Biochemist: The target is a phage gp6-like head-tail connector protein from Hyphomicrobiales: MIDLAAAKSHCRVDHDEDDAAITAMIAAASGHFESVGVDMSAAPLPAAVTHAVLMLVAHFYQHREAVSHTQTAATQIGVDRLIQPYREVSL

The starting minibinder is: SREEQQRKIIKAIKLLLIDVIKAAPIEESKDPDAKKRYIEKAKTAQTFDELIDLEKEILENEPDVLTEEEKESLNALIEVEKMLKNKLESQ

Co-folded model of the target and the binder:
């Protein structure tokens, strides 16, 4: 499992205001690998898998404002649209 | 479908690779056009093998301009791509 604190450190985030968004980004990135058969429940995950997930979360975080221009609610909608292609549709 | 999921994860990996290429100071390379060439190759890649070959090419050609973090990222992508290739091409 990818730890929220690890993701925040990777994204260089030092506040809690985006915790829900980052948690959603972790879930989307992890679900993407799981959809192609990677065991995301392994403890520990292979280091390369962990790194790739964190890179994808950082990509989502960097682009969160480009999808939503201004408001907190609009920002959350923008994040959902940004990560939607990476969510597993058939669970 | 497995084929559709493979296309989606290759797209995600291409985004991550392009992020690394754009962030790296490859303009300082001995070949000043190399950054554009790597980006075009990343955009046109359609297989894990093409991505692995490109990532290895960048590591081999740009050891003096890449940061250690960028080298670590490229190596992690190579390892994930090898893992996914084996998983998705084994049937």
């Amino acid at each position: 499992m990818i730890d929220l604190a690890a993701a925040k450190s990777h994204c260089r985030v030092d506040h809690d205001e985006d915790d829900a968004a980052i948690t959603a980004m972790i879930a989307a990135a992890s679900g993407h690998f799981e959809s192609v058969g990677v065991d995301m429940s392994a403890a520990p995950l292979p280091a390369a898998v962990t790194h790739a997930v964190l890179m994808l979360v950082a990509h989502f975080y960097q682009h969160r404002e480009a999808v939503s221009h201004t408001q907190t609610a609009a920002t959350q909608i923008g994040v959902d649209r940004l990560i939607q292609p990476y969510r597993e549709v058939s669970l | 479908s497995r084929e559709e999921q493979q296309r989606k994860i290759i797209k995600a990996i291409k985004l991550l690779l392009i992020d690394v290429i754009k962030a790296a100071p490859i303009e300082e390379s001995k070949d000043p056009d190399a950054k554009k060439r790597y980006i075009e190759k990343a955009k046109t890649a359609q297989t894990f093998d093409e991505l692995i070959d490109l990532e290895k090419e960048i590591l081999e050609n740009e050891p003096d301009v890449l940061t250690e973090e960028e080298k670590e990222s490229l190596n992690a992508l190579i390892e994930v791509e090898k893992m996914l290739k084996n998983k998705l091409e084994s049937q």

Where do they meet?

Structural biologist: Binder helices 1 and 4 cover a mostly helical target surface, where hydrophobic Phe33, Val36, Val49, Met55 and Leu56 lie alongside His32, His51 and His59. Every structure and outcome here is a computed prediction, not a measurement. Each variant is compared with the parent sequence, the best design so far.

Biochemist: How do Leu16→His and Glu72→Asp in the binder affect recognition of the target?

Structural biologist: Predicted recognition suffers greatly. Leu16, in helix 1, rests against target Met55 and Leu56, and Glu72, in helix 4, against target His51. The variant has no reliable pose, perhaps because polar histidine suits that greasy patch poorly.

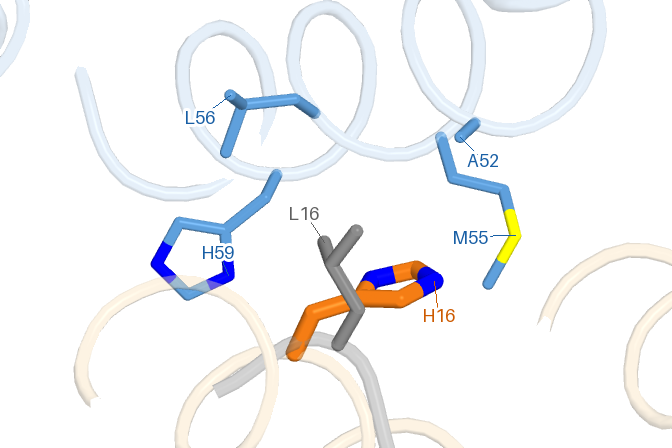
Leu16→His overlaid on the parent pose, with the old side chain gray, the new one orange and target Ala52, Met55, Leu56 and His59 blue. Each close-up shows one of several predicted models, with close polar atoms joined by dashes; the discussion ignores those that don't recur across predictions.

Biochemist: Could Leu77→Ile with Val80→His give a tighter hold?

Structural biologist: No, a much looser predicted hold. In helix 4, Leu77 meets target Met55, while Val80 nestles among target Phe33, Ala48 and Val49. Histidine may be too large and polar there, though the variant cannot be placed confidently.

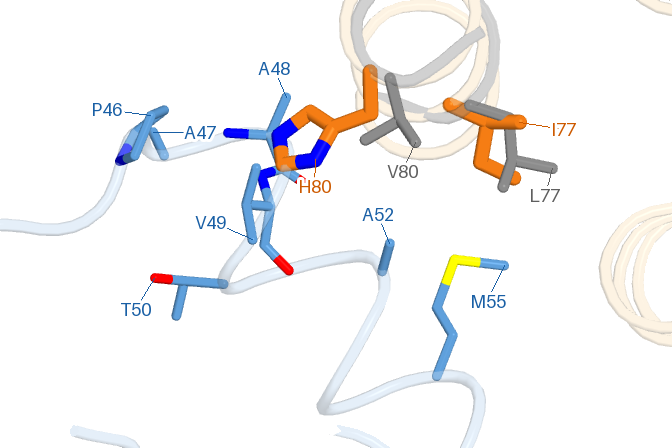
Val80→His and Leu77→Ile overlaid on the parent pose near target Ala48, Val49 and Met55.

Biochemist: What is the consequence of Leu77→Met with Glu79→Ala?

Structural biologist: Decline, and a large one in predicted binding. Flexible methionine may replace leucine poorly against target Met55, whereas Glu79 only grazes target Ala48. Without a dependable pose, that remains a guess.

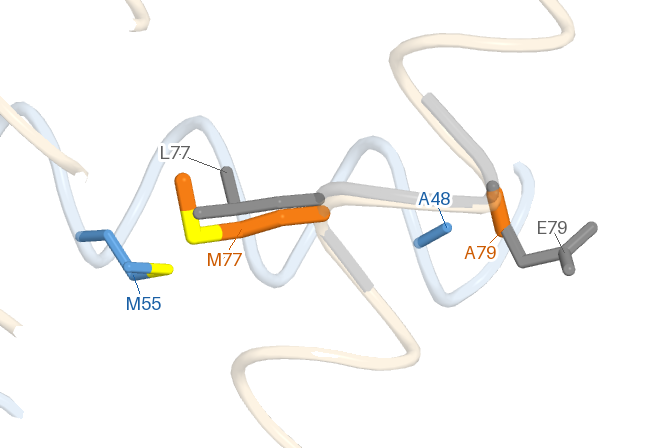
Glu79→Ala and Leu77→Met overlaid on the parent pose near target Ala48 and Met55.

Biochemist: Which way does binding move with Lys8→Thr and Lys87→Pro?

Structural biologist: Downward, in the prediction. Binder positions 8 and 9 lose their backbone hydrogen bonds to target His32, which Thr8 merely brushes. Lys87 hydrogen-bonds to the backbone of target Gly37, but Pro87 makes no lasting contact. Proline cannot donate that bond and may also distort helix 4.

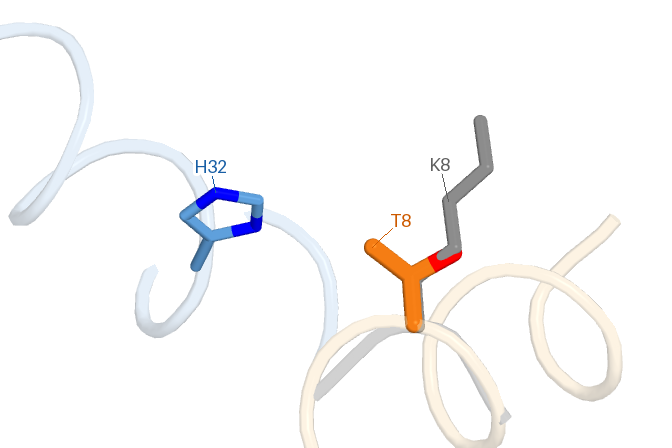
Lys8→Thr near target His32, with the parent overlaid on the variant's pose.

Biochemist: Is Leu77→Val with Leu84→Thr predicted to improve on the parent sequence?

Structural biologist: No, it is a large step backward, with no trustworthy pose. Valine shortens the side chain reaching target Met55, and threonine puts a hydroxyl where Leu84 skims target Phe33, Val36 and Val38. Both plausibly erode helix 4's hydrophobic face.

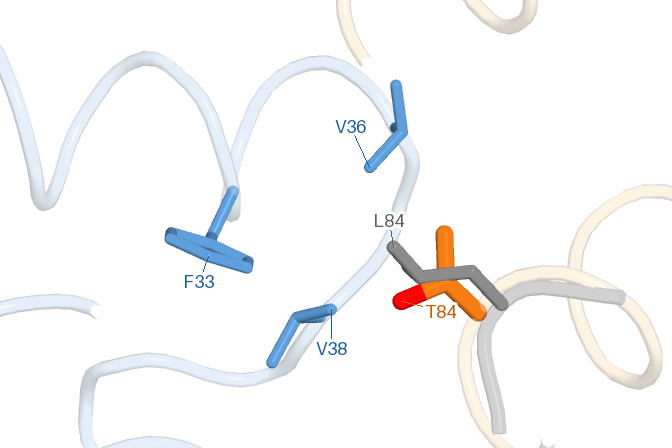
Leu84→Thr overlaid on the parent pose near target Phe33, Val36 and Val38.

Biochemist: Do Gln6→Arg and Asp19→Ala reduce affinity?

Structural biologist: Yes, predicted affinity falls sharply, and the binder's placement becomes uncertain. In helix 1, Gln6 hardly reaches target Val36, but Asp19 leans on target His59 and hydrogen-bonds to it. Alanine cannot keep that bond, making it the likelier cause.

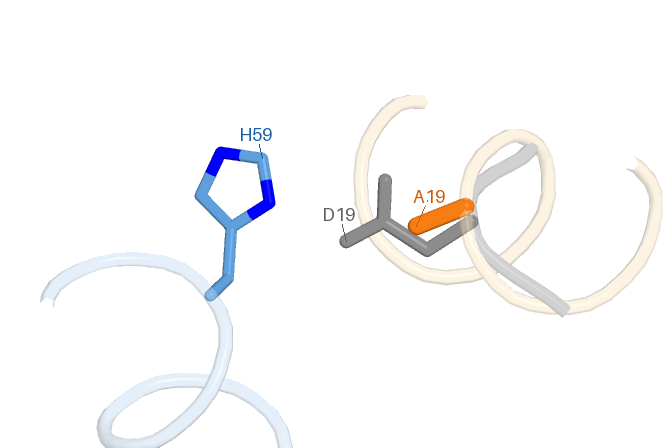
Asp19→Ala overlaid on the parent pose near target His59.

Biochemist: What happens to recognition with Asp19→His and Lys87→Phe?

Structural biologist: It suffers badly in the prediction, and no convincing pose emerges. Rings replace the charged side chains that bond to target His59 and Gly37, so both helices may lose a polar anchor.

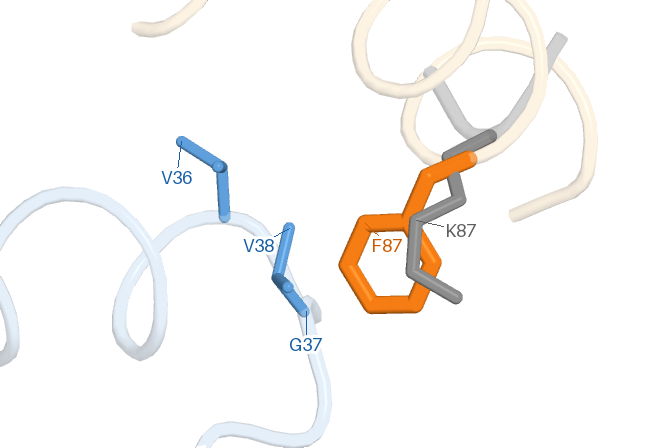
Lys87→Phe overlaid on the parent pose near target Val36, Gly37 and Val38.

Biochemist: Could Leu16→Ile with Ala76→Ser tighten the hold?

Structural biologist: Yes, the predicted hold is tighter, and this becomes the parent sequence. Ile16 keeps leucine's contacts with target Met55 and Leu56. Ser76, in helix 4, still fits against target Ala48 and His51 and adds a hydrogen bond to that histidine. Binder Leu15 gains contact with target Tyr86, while His51 loses its packing with binder Glu72 and its bond to Ser73. The new hydroxyl may help, but the two substitutions' effects cannot be separated.

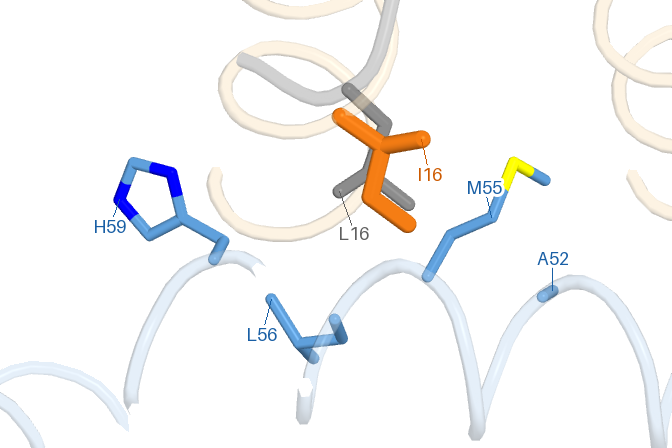
Leu16→Ile near target Ala52, Met55, Leu56 and His59.

Biochemist: What verdict describes the effect of Lys8→Asp with Glu72→Arg?

Structural biologist: Improvement, in predicted binding, so both join the parent sequence. Lys8 lightly touches target His32, Pro85, Tyr86 and Glu88, whereas Asp8 brushes only His32. Position 72 grazes target His51 before and after. Both charges reverse, but these faint contacts do not explain the gain.

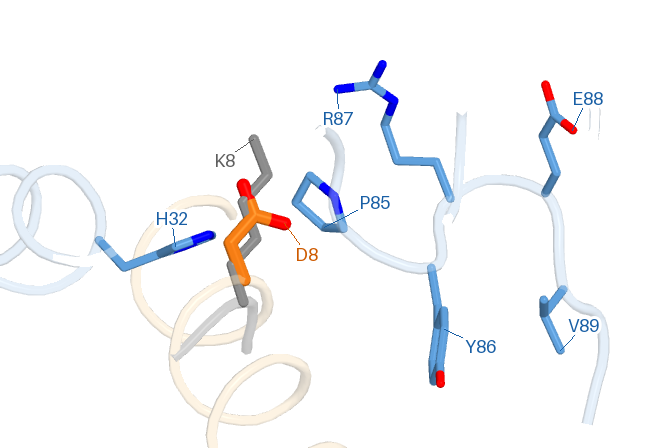
Lys8→Asp near target His32, Pro85, Tyr86 and Glu88.

Biochemist: In which direction do Lys11→Tyr and Lys87→Met move binding?

Structural biologist: Steeply downward, as modelled, with no reliable pose. Lys11, in helix 1, has no steady target partner, while Lys87 lies against target Gly37 and Val38. Methionine offers a long chain but lacks the amine for bonding to Gly37, which may contribute.

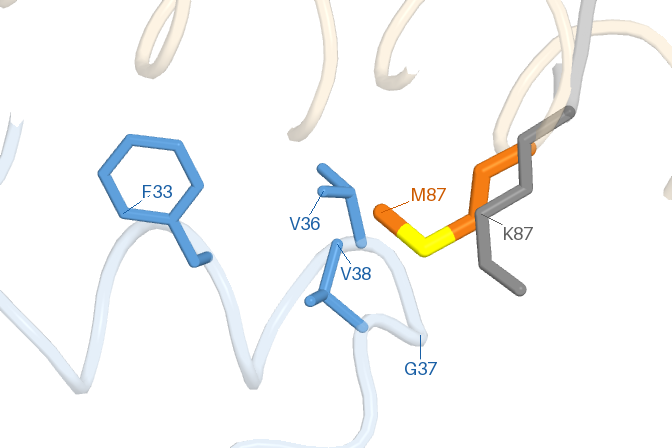
Lys87→Met overlaid on the parent pose near target Phe33, Val36, Gry37 and Val38.

Biochemist: Is Asp19→Arg with Lys87→Val expected to beat the parent sequence?

Structural biologist: No, it is a long step backward, and the pose is unresolved. Arginine brings extra length and the opposite charge beside target His59, and valine's side chain cannot bond to target Gly37. Both polar links probably suffer.

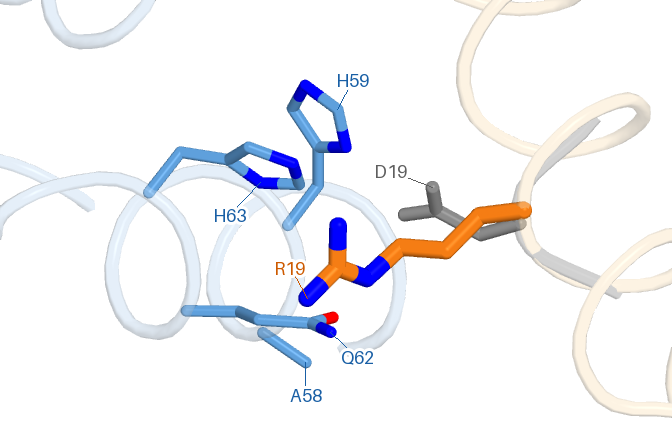
Asp19→Arg overlaid on the parent pose near target Ala58, His59, Gln62 and His63.

Biochemist: Does Lys30→Gly with Ser76→Ala lower affinity?

Structural biologist: Yes, it lowers predicted affinity. Ala76 still sits against target Ala48 and His51 but loses the hydrogen bond, although binder Ser73 regains its own to His51. Loop position 30 has no steady target contact either way. This suggests the Ser76 hydroxyl matters, though glycine could also loosen the binder's loop.

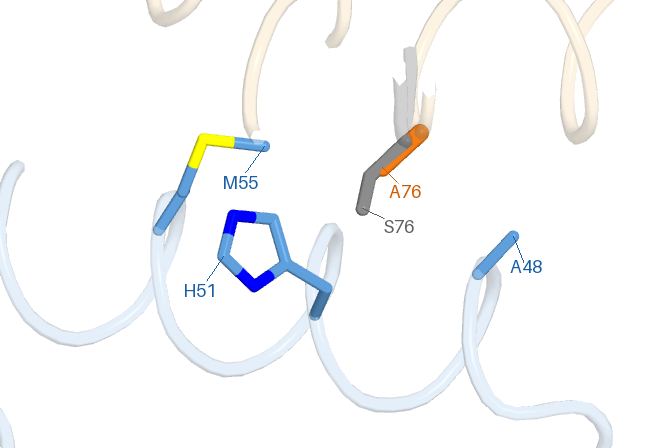
Ser76→Ala near target Ala48, His51 and Met55.

Biochemist: How does recognition respond to Ile16→Tyr and Lys87→Asn?

Structural biologist: Predicted recognition suffers severely, leaving no credible pose. Tyrosine may crowd target Met55 and Leu56 where isoleucine fits, and asparagine may be too short to reach target Gly37.

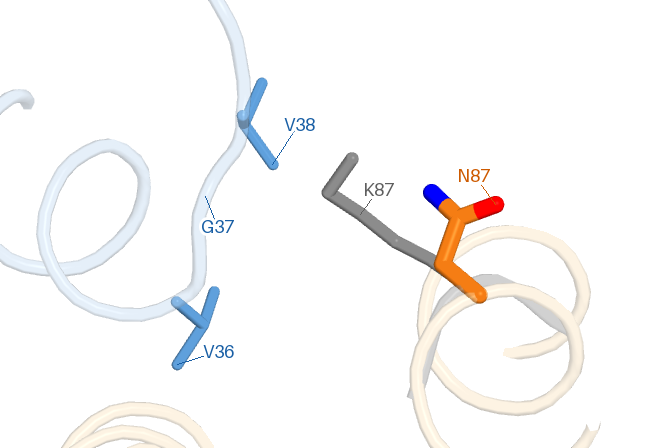
Lys87→Asn overlaid on the parent pose near target Val36, Gly37 and Val38.

Biochemist: Might Gln6→Phe with Asp31→Glu give a tighter hold?

Structural biologist: Yes, the modelled hold tightens, and both enter the parent sequence. Where Gln6 only skims target Val36, Phe6 packs against it. Loop position 31 has no lasting target contact before or after, so covering that hydrophobic valine is the likelier explanation.

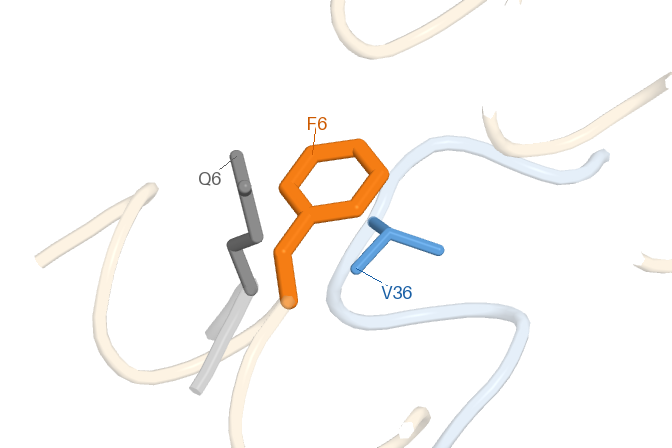
Gln6→Phe near target Val36.

Biochemist: What follows from Ile9→Gly with Glu79→Asp?

Structural biologist: Decline, in predicted binding. Ile9, in helix 1, covers target His32, Phe33 and Val36, while glycine scarcely reaches Val36. Binder Val80 loses target Phe33 and Lys87 loses target Val38, although binder Leu84 settles onto Val36 and Val38. Asp79 keeps the contact with target Ala48, so the missing isoleucine probably matters more.

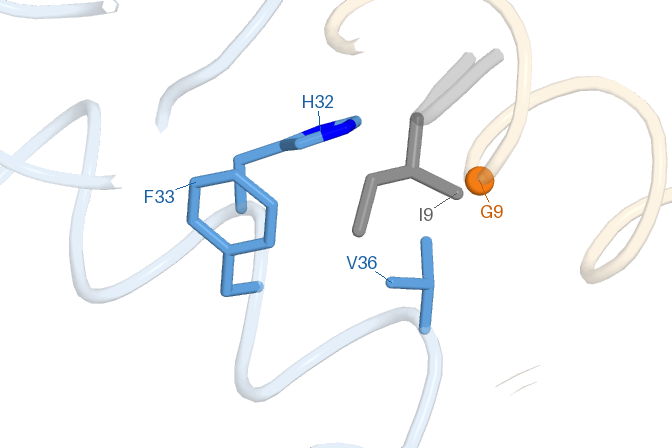
Ile9→Gly near target His32, Phe33 and Val36.

Biochemist: Where does binding go with Ile16→Asn and Ser76→Tyr?

Structural biologist: Far downward in the prediction, without a dependable pose. Asparagine would put a polar amide against target Met55 and Leu56, and tyrosine probably overfills serine's space beside target Ala48 and His51.

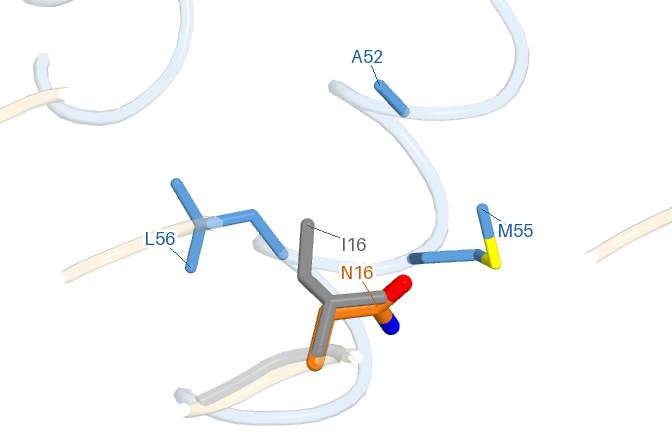
Ile16→Asn overlaid on the parent pose near target Ala52, Met55 and Leu56.

Biochemist: Which design comes out best overall?

Structural biologist: The one carrying Gln6→Phe, Lys8→Asp, Leu16→Ile, Asp31→Glu, Glu72→Arg and Ala76→Ser. Its interface is confidently modelled, and it is predicted to be far better than the start: SREEQFRDIIKAIKLILIDVIKAAPIEESKEPDAKKRYIEKAKTAQTFDELIDLEKEILENEPDVLTEEEKRSLNSLIEVEKMLKNKLESQ

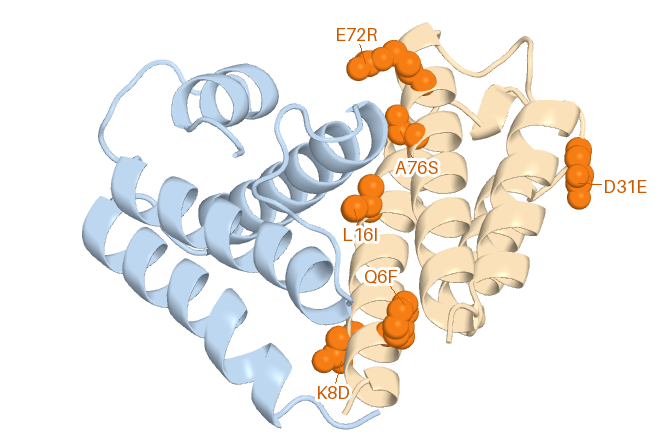
The final complex, with the target pale blue, the binder pale orange and the substituted side chains as orange spheres.

Biochemist: So what does this target want from a binder?

Structural biologist: The predictions favor a hydrophobic face spanning two helices. Binder Phe6 and Ile9 cover target Val36, Ile9 and Val80 share target Phe33, and Ile16 and Leu77 meet target Met55. Around these, they favor three hydrogen bonds: Asp19 to target His59, a small Ser76 to target His51, and a long Lys87 to the backbone of target Gly37.

They disfavor polar or aromatic residues at binder position 16, bulky rings at 76 or 80, glycine at 9, and replacing Asp19, Leu77 or Lys87, even with another hydrophobic residue at 77. Because the substitutions come in pairs, each single-position preference remains an inference.